# Antibody variants against a helix-turn-helix domain protein

The target is a helix-turn-helix domain protein from Alphaproteobacteria: MLAKMGQAQSSETTELRQAAGAWMREAREARGISQRELAKLLQLDYYTFISQLENGRGRIPPNRYRDWAEALGMDHKIFAKQLLMYYDPVTYEILFADDVTAAGHQEG

The starting antibody Fv, numbered sequentially along its heavy (H:) and light (L:) chains, is: VH: QITLKESGPTLVKPTQTLTLTCTVSGFSLIAFAINWIRQPPGKALEWLGVIIVKIFIRYNAAFMSRLTITKDNSKNQVVLTMNNMDPVDTATYYCARNSLPTFALNFAYWGQGTLVTVSS VL: DIQMTQSPSSLSASVGDRVTITCKASQDISNFLAWYQQKPGKAPKLLIYDASSRATGVPDRFSGSGYGTDFTFTISSLQPEDIATYFCQQGLRYRITFGQGTKLEIK

Predicted starting complex, target first:
């Protein structure tokens, strides 16, 4: 029971992180910049953090959301809302239930 | 270039199950919401549902008991299944992708649509 | 659910005329409104998003305005190729809802 619950939640977290990574990659590519160029805009020592994020590993730190939104040419509120869906879907549903819901999980 | 294309049967008998496939290209399907929208002849568009990721699917309540939307990212396909078809379900069925990079729910990219006729 | 009501349901105008179509939402949708053009047998084409922003490649004779519940779509100088049905769509919440459409004909 507990192992199955932990595995199911881990599987959902992995899928959401992969979706977030793919979304970030497409946003960066739409702006026409490389991972290395994005790392420079964000003042990161190495682009490997961006590569890991785009492959679904890790997350953007919340205190850097404004920097990432600006580097990717996105509105700050739209960027933060999108990341909330990927990183904290429970809070996203509480705040924005009318906008997006998961199948079979429509109410608290 | 971003494309979406609907495929499946054009004629279905009452009570049968409709299965339509939306095949996409030019973008990474895993990151994007795909909507199914239909238009009965001469009438307004009706939104049927959306799949964003496997755990975020939303259906129009009027059709919810008959609809299933699934997403196969490796095949670049989104599949609509609609059970118990009735002649009133005769419509052109579209798949559409939300515009990037906004959460605003508007659709810059549509498939060409496929007319599905439900009759004996 | 957010209901979208368009006016008029149809209209006829001459080439060069200014055409105005309105859309009313049953509740406040801020500026989350889109306008589409649909020609017979074709998929809808996005013209205006966020109430007033033109989509890529859309001629500047097409414009939109409004906020809250009352929205207006305008063609400043009607062209022969603008024969189509036009409709609005609220983009604030699922369930997505569309206006019933306005058929535009050339006299």
């Amino acid at each position: 029971m507990l192992a199955k619950m932990g595995q199911a939640q881990s599987s959902e977290t992995t899928e959401l992180r992969q979706a977030a990574g793919a979304w970030m990659r497409e946003a960066r590519e739409a702006r026409g910049i490389s991972q290395r160029e994005l790392a420079k805009l964000l003042q990161l020592d190495y682009y490997t953090f961006i590569s890991q994020l785009e492959n679904g590993r890790g997350r953007i730190p919340p205190n850097r959301y404004r920097d990432w939104a600006e580097a990717l040419g996105m509105d700050h509120k739209i960027f933060a809302k999108q990341l909330l869906m990927y990183y904290d879907p429970v809070t996203y549903e509480i705040l924005f239930a009318d906008d997006v819901t998961a199948a079979g999980h429509q109410e608290g | 270039q971003i494309t979406l294309k609907e495929s499946g049967p054009t004629l279905v008998k009452p009570t049968q199950t409709l299965t339509l496939t939306c095949t996409v290209s030019g973008f990474s399907l895993i990151a994007f919401a795909i909507n199914w929208i239909r238009q009965p002849p001469g009438k307004a568009l009706e939104w049927l549902g959306v799949i964003i990721v496997k755990i975020f699917i939303r259906y129009n309540a009027a059709f919810m008991s008959r609809l299933t939307i699934t997403k196969d990212n490796s095949k670049n396909q989104v599949v609509l299944t609609m059970n118990n078809m009735d002649p009133v379900d005769t419509a052109t069925y579209y798949c559409a992708r939300n515009s990037l990079p906004t959460f605003a729910l508007n659709f810059a990219y549509w498939g060409q649509g496929t007319l599905v006729t439900v009759s004996s | 659910d957010i209901q979208m009501t368009q006016s008029p349901s149809s209209l006829s105008a001459s080439v060069g005329d200014r055409v105005t179509i309105t859309c009313k939402a049953s509740q406040d949708i801020s500026n989350f409104l889109a306008w589409y053009q649909q020609k017979p047998g074709k998929a809808p084409k996005l013209l205006i998003y966020d109430a007033s922003s033109r989509a890529t490649g859309v001629p500047d004779r097409f414009s939109g305005s409004g906020y809250g519940t009352d929205f207006t779509f305008t063609i400043s100088s009607l062209q022969p190729e603008d024969i189509a049905t036009y409709f609005c769509q609220q983009g604030l919440r699922y369930r997505i809802t569309f206006g019933q459409g306005t058929k535009l004909e050339i006299k």

All structures and binding effects described here come from computation, not measurement.

## H:R58Q

H:R58Q leaves predicted binding about the same, so the starting design remains the current lead. In CDR-H2, H:R58 rests against target T101 (target residues carry no prefix), whereas glutamine only grazes D98. The antibody shifts, H:F103 parts from Y92, and L:R93 loses its salt bridge to D98. These contacts appear dispensable here.

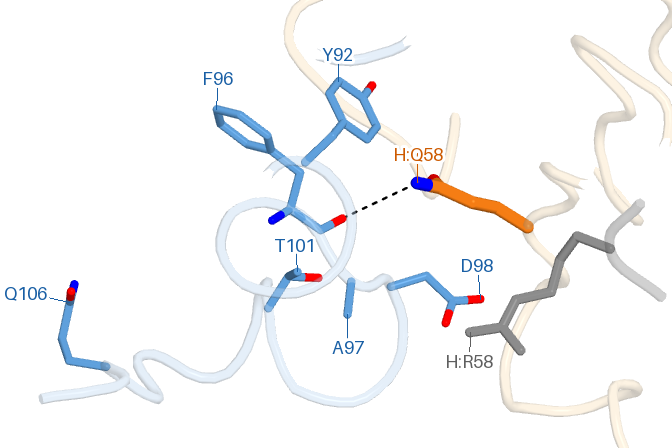
H:R58Q is shown near target Y92, D98 and T101, with the old side chain gray, the new one orange and target residues blue. In every panel, a dashed line is a polar contact in that particular model; a bond that most other predictions lack is treated as absent in the text.

## H:T102L

With H:T102L, the variant is neither a better nor a poorer predicted binder, and the substitution is set aside. This CDR-H3 threonine merely brushes I78, while the larger, nonpolar leucine lies against Q82. The pose also moves and H:F56 loses contact with E93, so a local gain may be offset elsewhere.

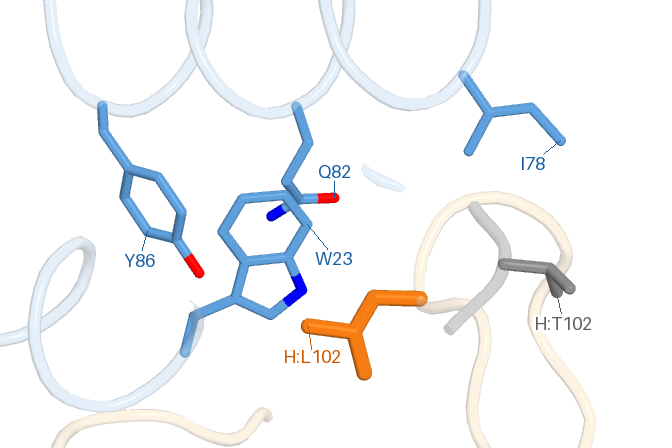
H:T102L is shown with target W23, I78, Q82 and Y86.

## H:I30T

H:I30T gives a poorer predicted binder and is not kept. In CDR-H1, isoleucine sits against the helical residues Q18 and A19. With threonine, the complex cannot be modelled reliably. A smaller, more polar side chain probably covers this patch less well, and its hydroxyl is costly to bury without a partner.

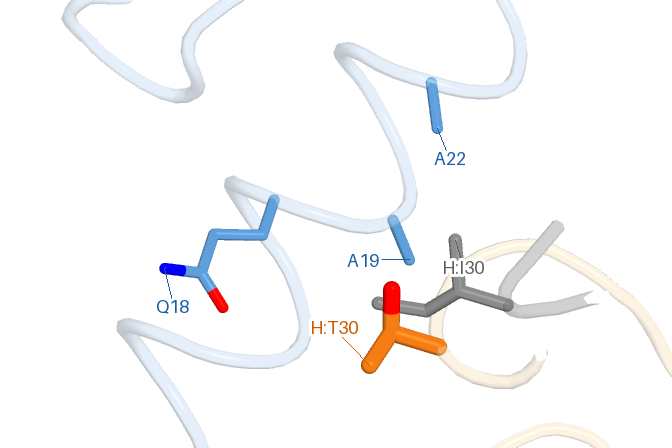
H:I30T appears beside target Q18, A19 and A22.

## H:F103S

The H:F103S variant is a poorer predicted binder, leaving the current lead unchanged. The CDR-H3 phenylalanine contacts K81, Q82 and Y92, but the serine variant has no dependable placement. Lysine and glutamine have hydrocarbon stems on which a ring can rest, and serine is likely too small and polar to use that surface.

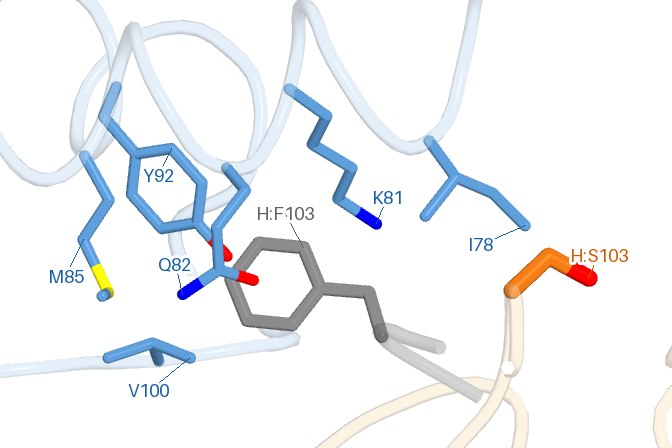
H:F103S is overlaid on the earlier design's pose, with target K81, Q82, M85 and Y92.

## H:I55R

H:I55R makes a far better predicted binder, which becomes the current lead. Isoleucine at this CDR-H2 position contacts E12. Arginine keeps that contact, reaches P89 and forms salt bridges with E12 and E93. Its length and positive charge plausibly suit a site flanked by glutamates. The gain comes despite a shift that breaks the contact of H:F103 with Y92 and the salt bridge from L:R93 to D98.

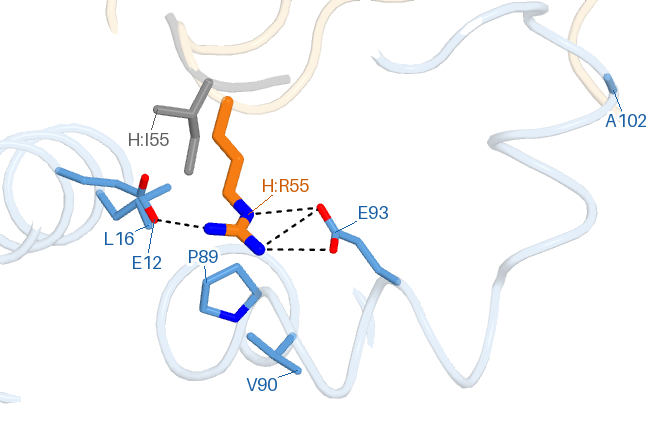
H:I55R is shown among target E12, L16, P89 and E93.

## H:A31Y

H:A31Y produces a far poorer predicted binder, so alanine stays. Its methyl group, in CDR-H1, fits against A22 and W23 on a target helix. No trustworthy arrangement emerges with tyrosine, suggesting that the loop approaches the helix too closely to admit a ring.

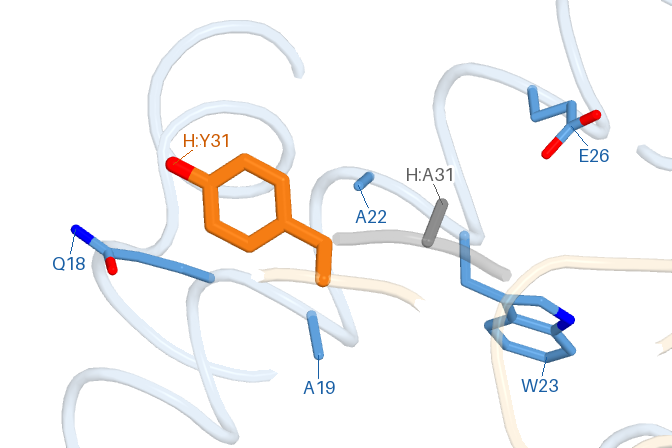
H:A31Y appears with target A19, A22, W23 and E26.

## H:F56K

With H:F56K, the antibody is a much poorer predicted binder, and the current lead stands. This CDR-H2 phenylalanine spans M85, P89, Y92 and E93, while the lysine variant's binding mode is uncertain. Although E93 offers an opposite charge, the rest of the patch is largely hydrophobic and probably favors a broad ring over a flexible, charged chain.

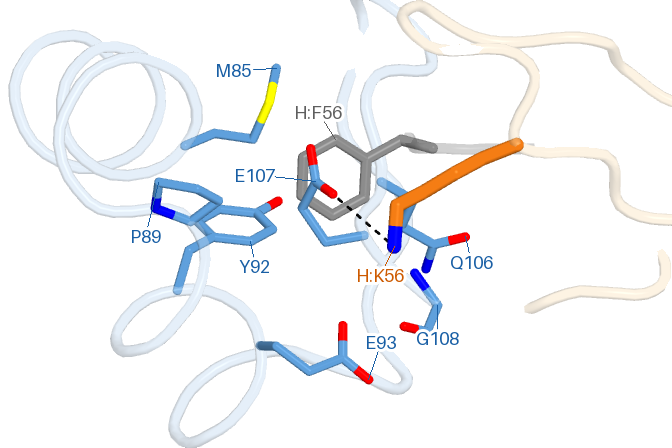
H:F56K is shown with target M85, P89, Y92 and E93.

## H:T102L in the H:I55R background

Added to H:I55R, H:T102L yields a better predicted binder and is carried forward. Threonine's glancing contact with I78 gives way to leucine lying against Q82, with a backbone hydrogen bond to the same residue. As the pose adjusts, H:R58 meets D99, and H:L100 gains contact with E26 and a backbone hydrogen bond to W23. The same substitution is neutral in the starting design, so its value seems to depend on how the other loops are seated.

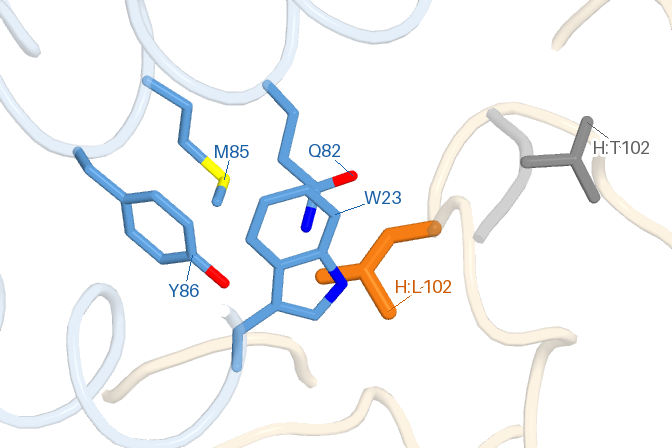
H:T102L is shown near target W23, Q82, M85 and Y86, with the old binder overlaid on the new pose.

## H:A104W

The H:A104W variant is a far poorer predicted binder and is dropped. Alanine in CDR-H3 only skims I78, and tryptophan finds no consistent partner on the target. The antibody moves, losing the backbone hydrogen bonds from H:L100 to W23 and from H:L102 to Q82, along with the contact between H:R58 and D99. New packing of H:L100 against W23 and L:Y94 against V100 does not compensate. The bulky ring may act indirectly, by displacing its neighbors.

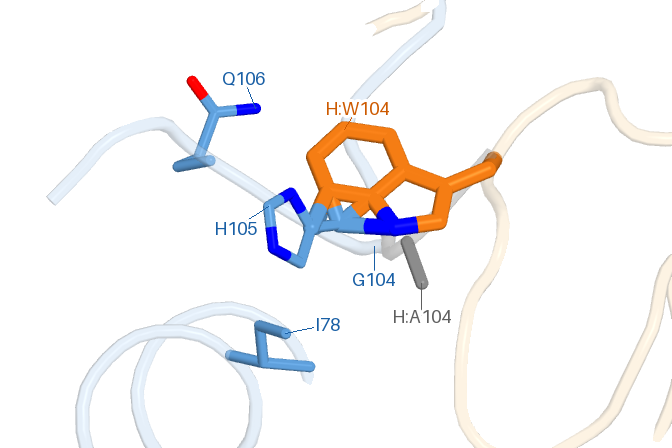
H:A104W appears with target I78, G104, H105 and Q106.

## H:A31F

H:A31F gives a much poorer predicted binder, and alanine is retained. Its close fit against A22 and W23 is replaced by a complex too uncertain to interpret. Phenylalanine lacks tyrosine's hydroxyl yet also causes a large loss, which points to bulk as the shared problem.

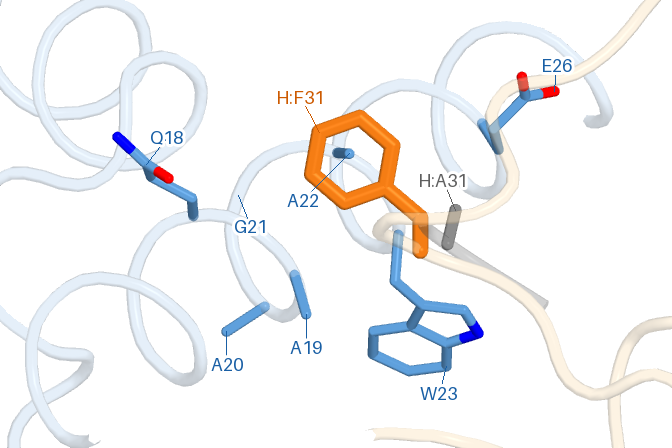
H:A31F is superimposed on the earlier design's pose, beside target A19, A22, W23 and E26.

## H:K54R

Predicted binding is essentially unchanged by H:K54R, so the current lead keeps lysine. Both side chains lie against E15 from CDR-H2. The arginine variant adds a salt bridge and a backbone hydrogen bond to E15, and H:V53 also reaches that glutamate. The contacts do not explain why these additions bring no benefit.

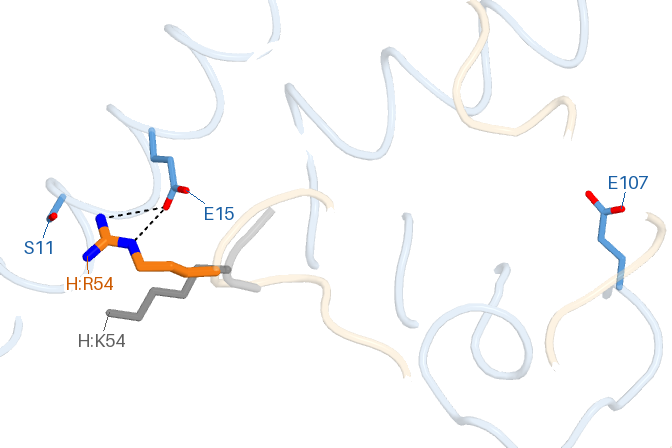
H:K54R is shown near target S11, E15 and E107.

## H:R55G

H:R55G results in a far poorer predicted binder and is not adopted. Glycine removes the side chain that touches P89 and pairs with E12 and E93, and the antibody can no longer be placed with confidence. Lost charge and packing are the likely causes, perhaps compounded by a more flexible loop.

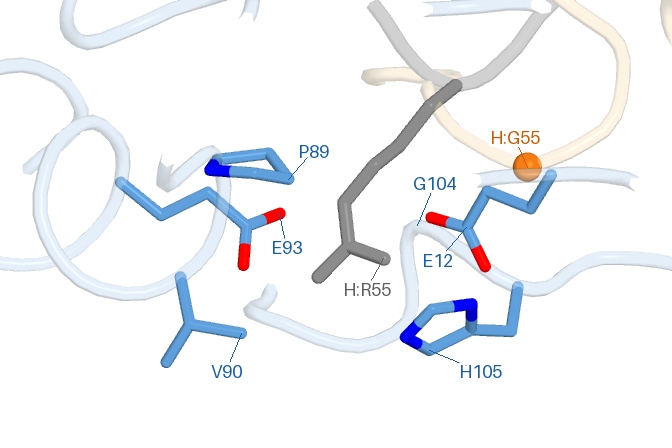
H:R55G appears among target E12, P89, V90 and E93.

## H:P101N

The H:P101N variant is a better predicted binder and takes over as the current lead. Proline makes only marginal contact with I78 and Q82, whereas asparagine settles against I78. Elsewhere, H:V53 gains contact with E15 and H:R58 no longer rests against D99. Removing proline's backbone constraint may let CDR-H3 fit the helix more closely, although this cannot be separated from an effect of asparagine itself.

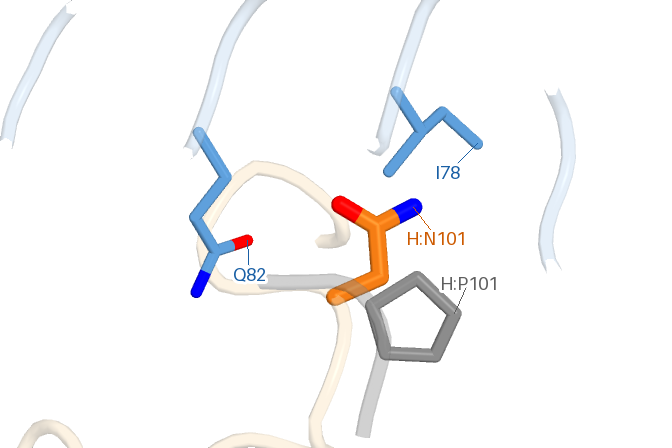
H:P101N is shown beside target I78 and Q82.

## H:R55N

H:R55N makes a far poorer predicted binder, so arginine stays. Asparagine touches E12 and hydrogen-bonds to it, but lacks arginine's salt bridges and its reach to P89. Neighboring H:F56 loses P89 and E93, and H:V53 moves from E15 to L16. A new salt bridge from H:R58 to E93 does not rescue the variant. Polarity alone seems insufficient where arginine supplies both length and charge.

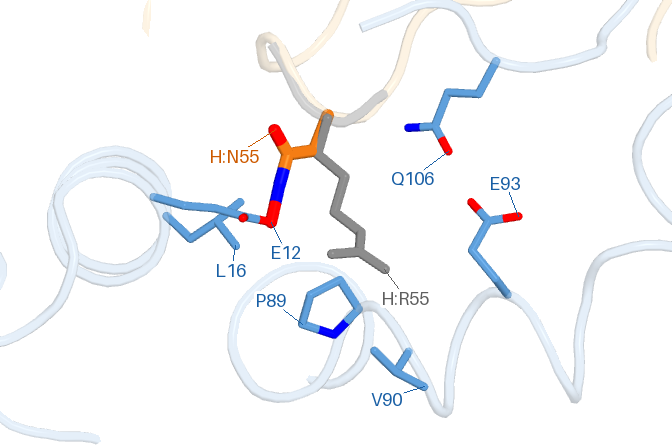
H:R55N appears with target E12, L16, P89 and E93.

## L:Y94F

L:Y94F gives a comparable predicted binder, and the current lead is unchanged. The CDR-L3 tyrosine lightly brushes D99 and A103. Phenylalanine sits more firmly against D99, while H:L102 loses its backbone hydrogen bond to Q82. The tyrosine hydroxyl appears to contribute little overall.

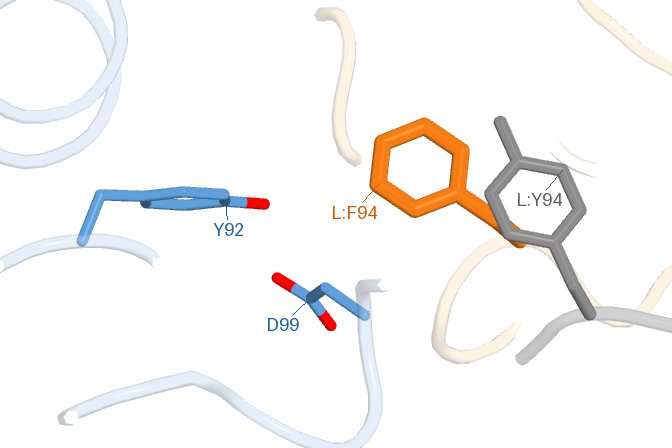
L:Y94F is shown near target Y92 and D99.

## H:I55R + H:P101N + H:T102L

The best design of the series combines these three substitutions. It is a far better predicted binder than the start, with a confidently modelled interface.

Its sequence is: VH: QITLKESGPTLVKPTQTLTLTCTVSGFSLIAFAINWIRQPPGKALEWLGVIIVKRFIRYNAAFMSRLTITKDNSKNQVVLTMNNMDPVDTATYYCARNSLNLFALNFAYWGQGTLVTVSS VL: DIQMTQSPSSLSASVGDRVTITCKASQDISNFLAWYQQKPGKAPKLLIYDASSRATGVPDRFSGSGYGTDFTFTISSLQPEDIATYFCQQGLRYRITFGQGTKLEIK

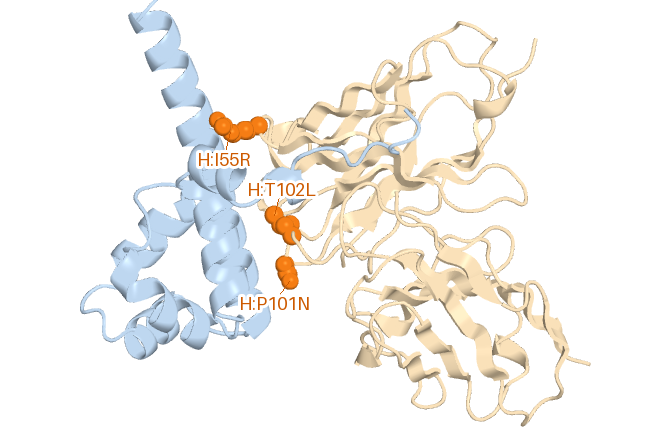
The final complex shows the target in pale blue and the antibody in pale orange, with the side chains of H:I55R + H:P101N + H:T102L as orange spheres.

## What this target wants from a binder

The predictions favor an interface carried by the heavy chain. In CDR-H2, they favor a long, positive side chain, H:R55, between E12 and E93, next to aromatic H:F56 on M85, P89 and Y92. In CDR-H1, they prefer hydrophobic H:I30 against Q18 and A19, and small H:A31 against A22 and W23. In CDR-H3, they favor H:N101 against I78, the ring of H:F103 across K81, Q82 and Y92, and, with H:R55 present, aliphatic H:L102 against Q82.

They argue against rings in place of H:A31, tryptophan in place of H:A104, short neutral replacements for H:R55, and polar or charged replacements for H:I30, H:F56 or H:F103. The substitutions tried at H:K54, H:R58 and L:Y94 change contacts but make little difference to predicted binding.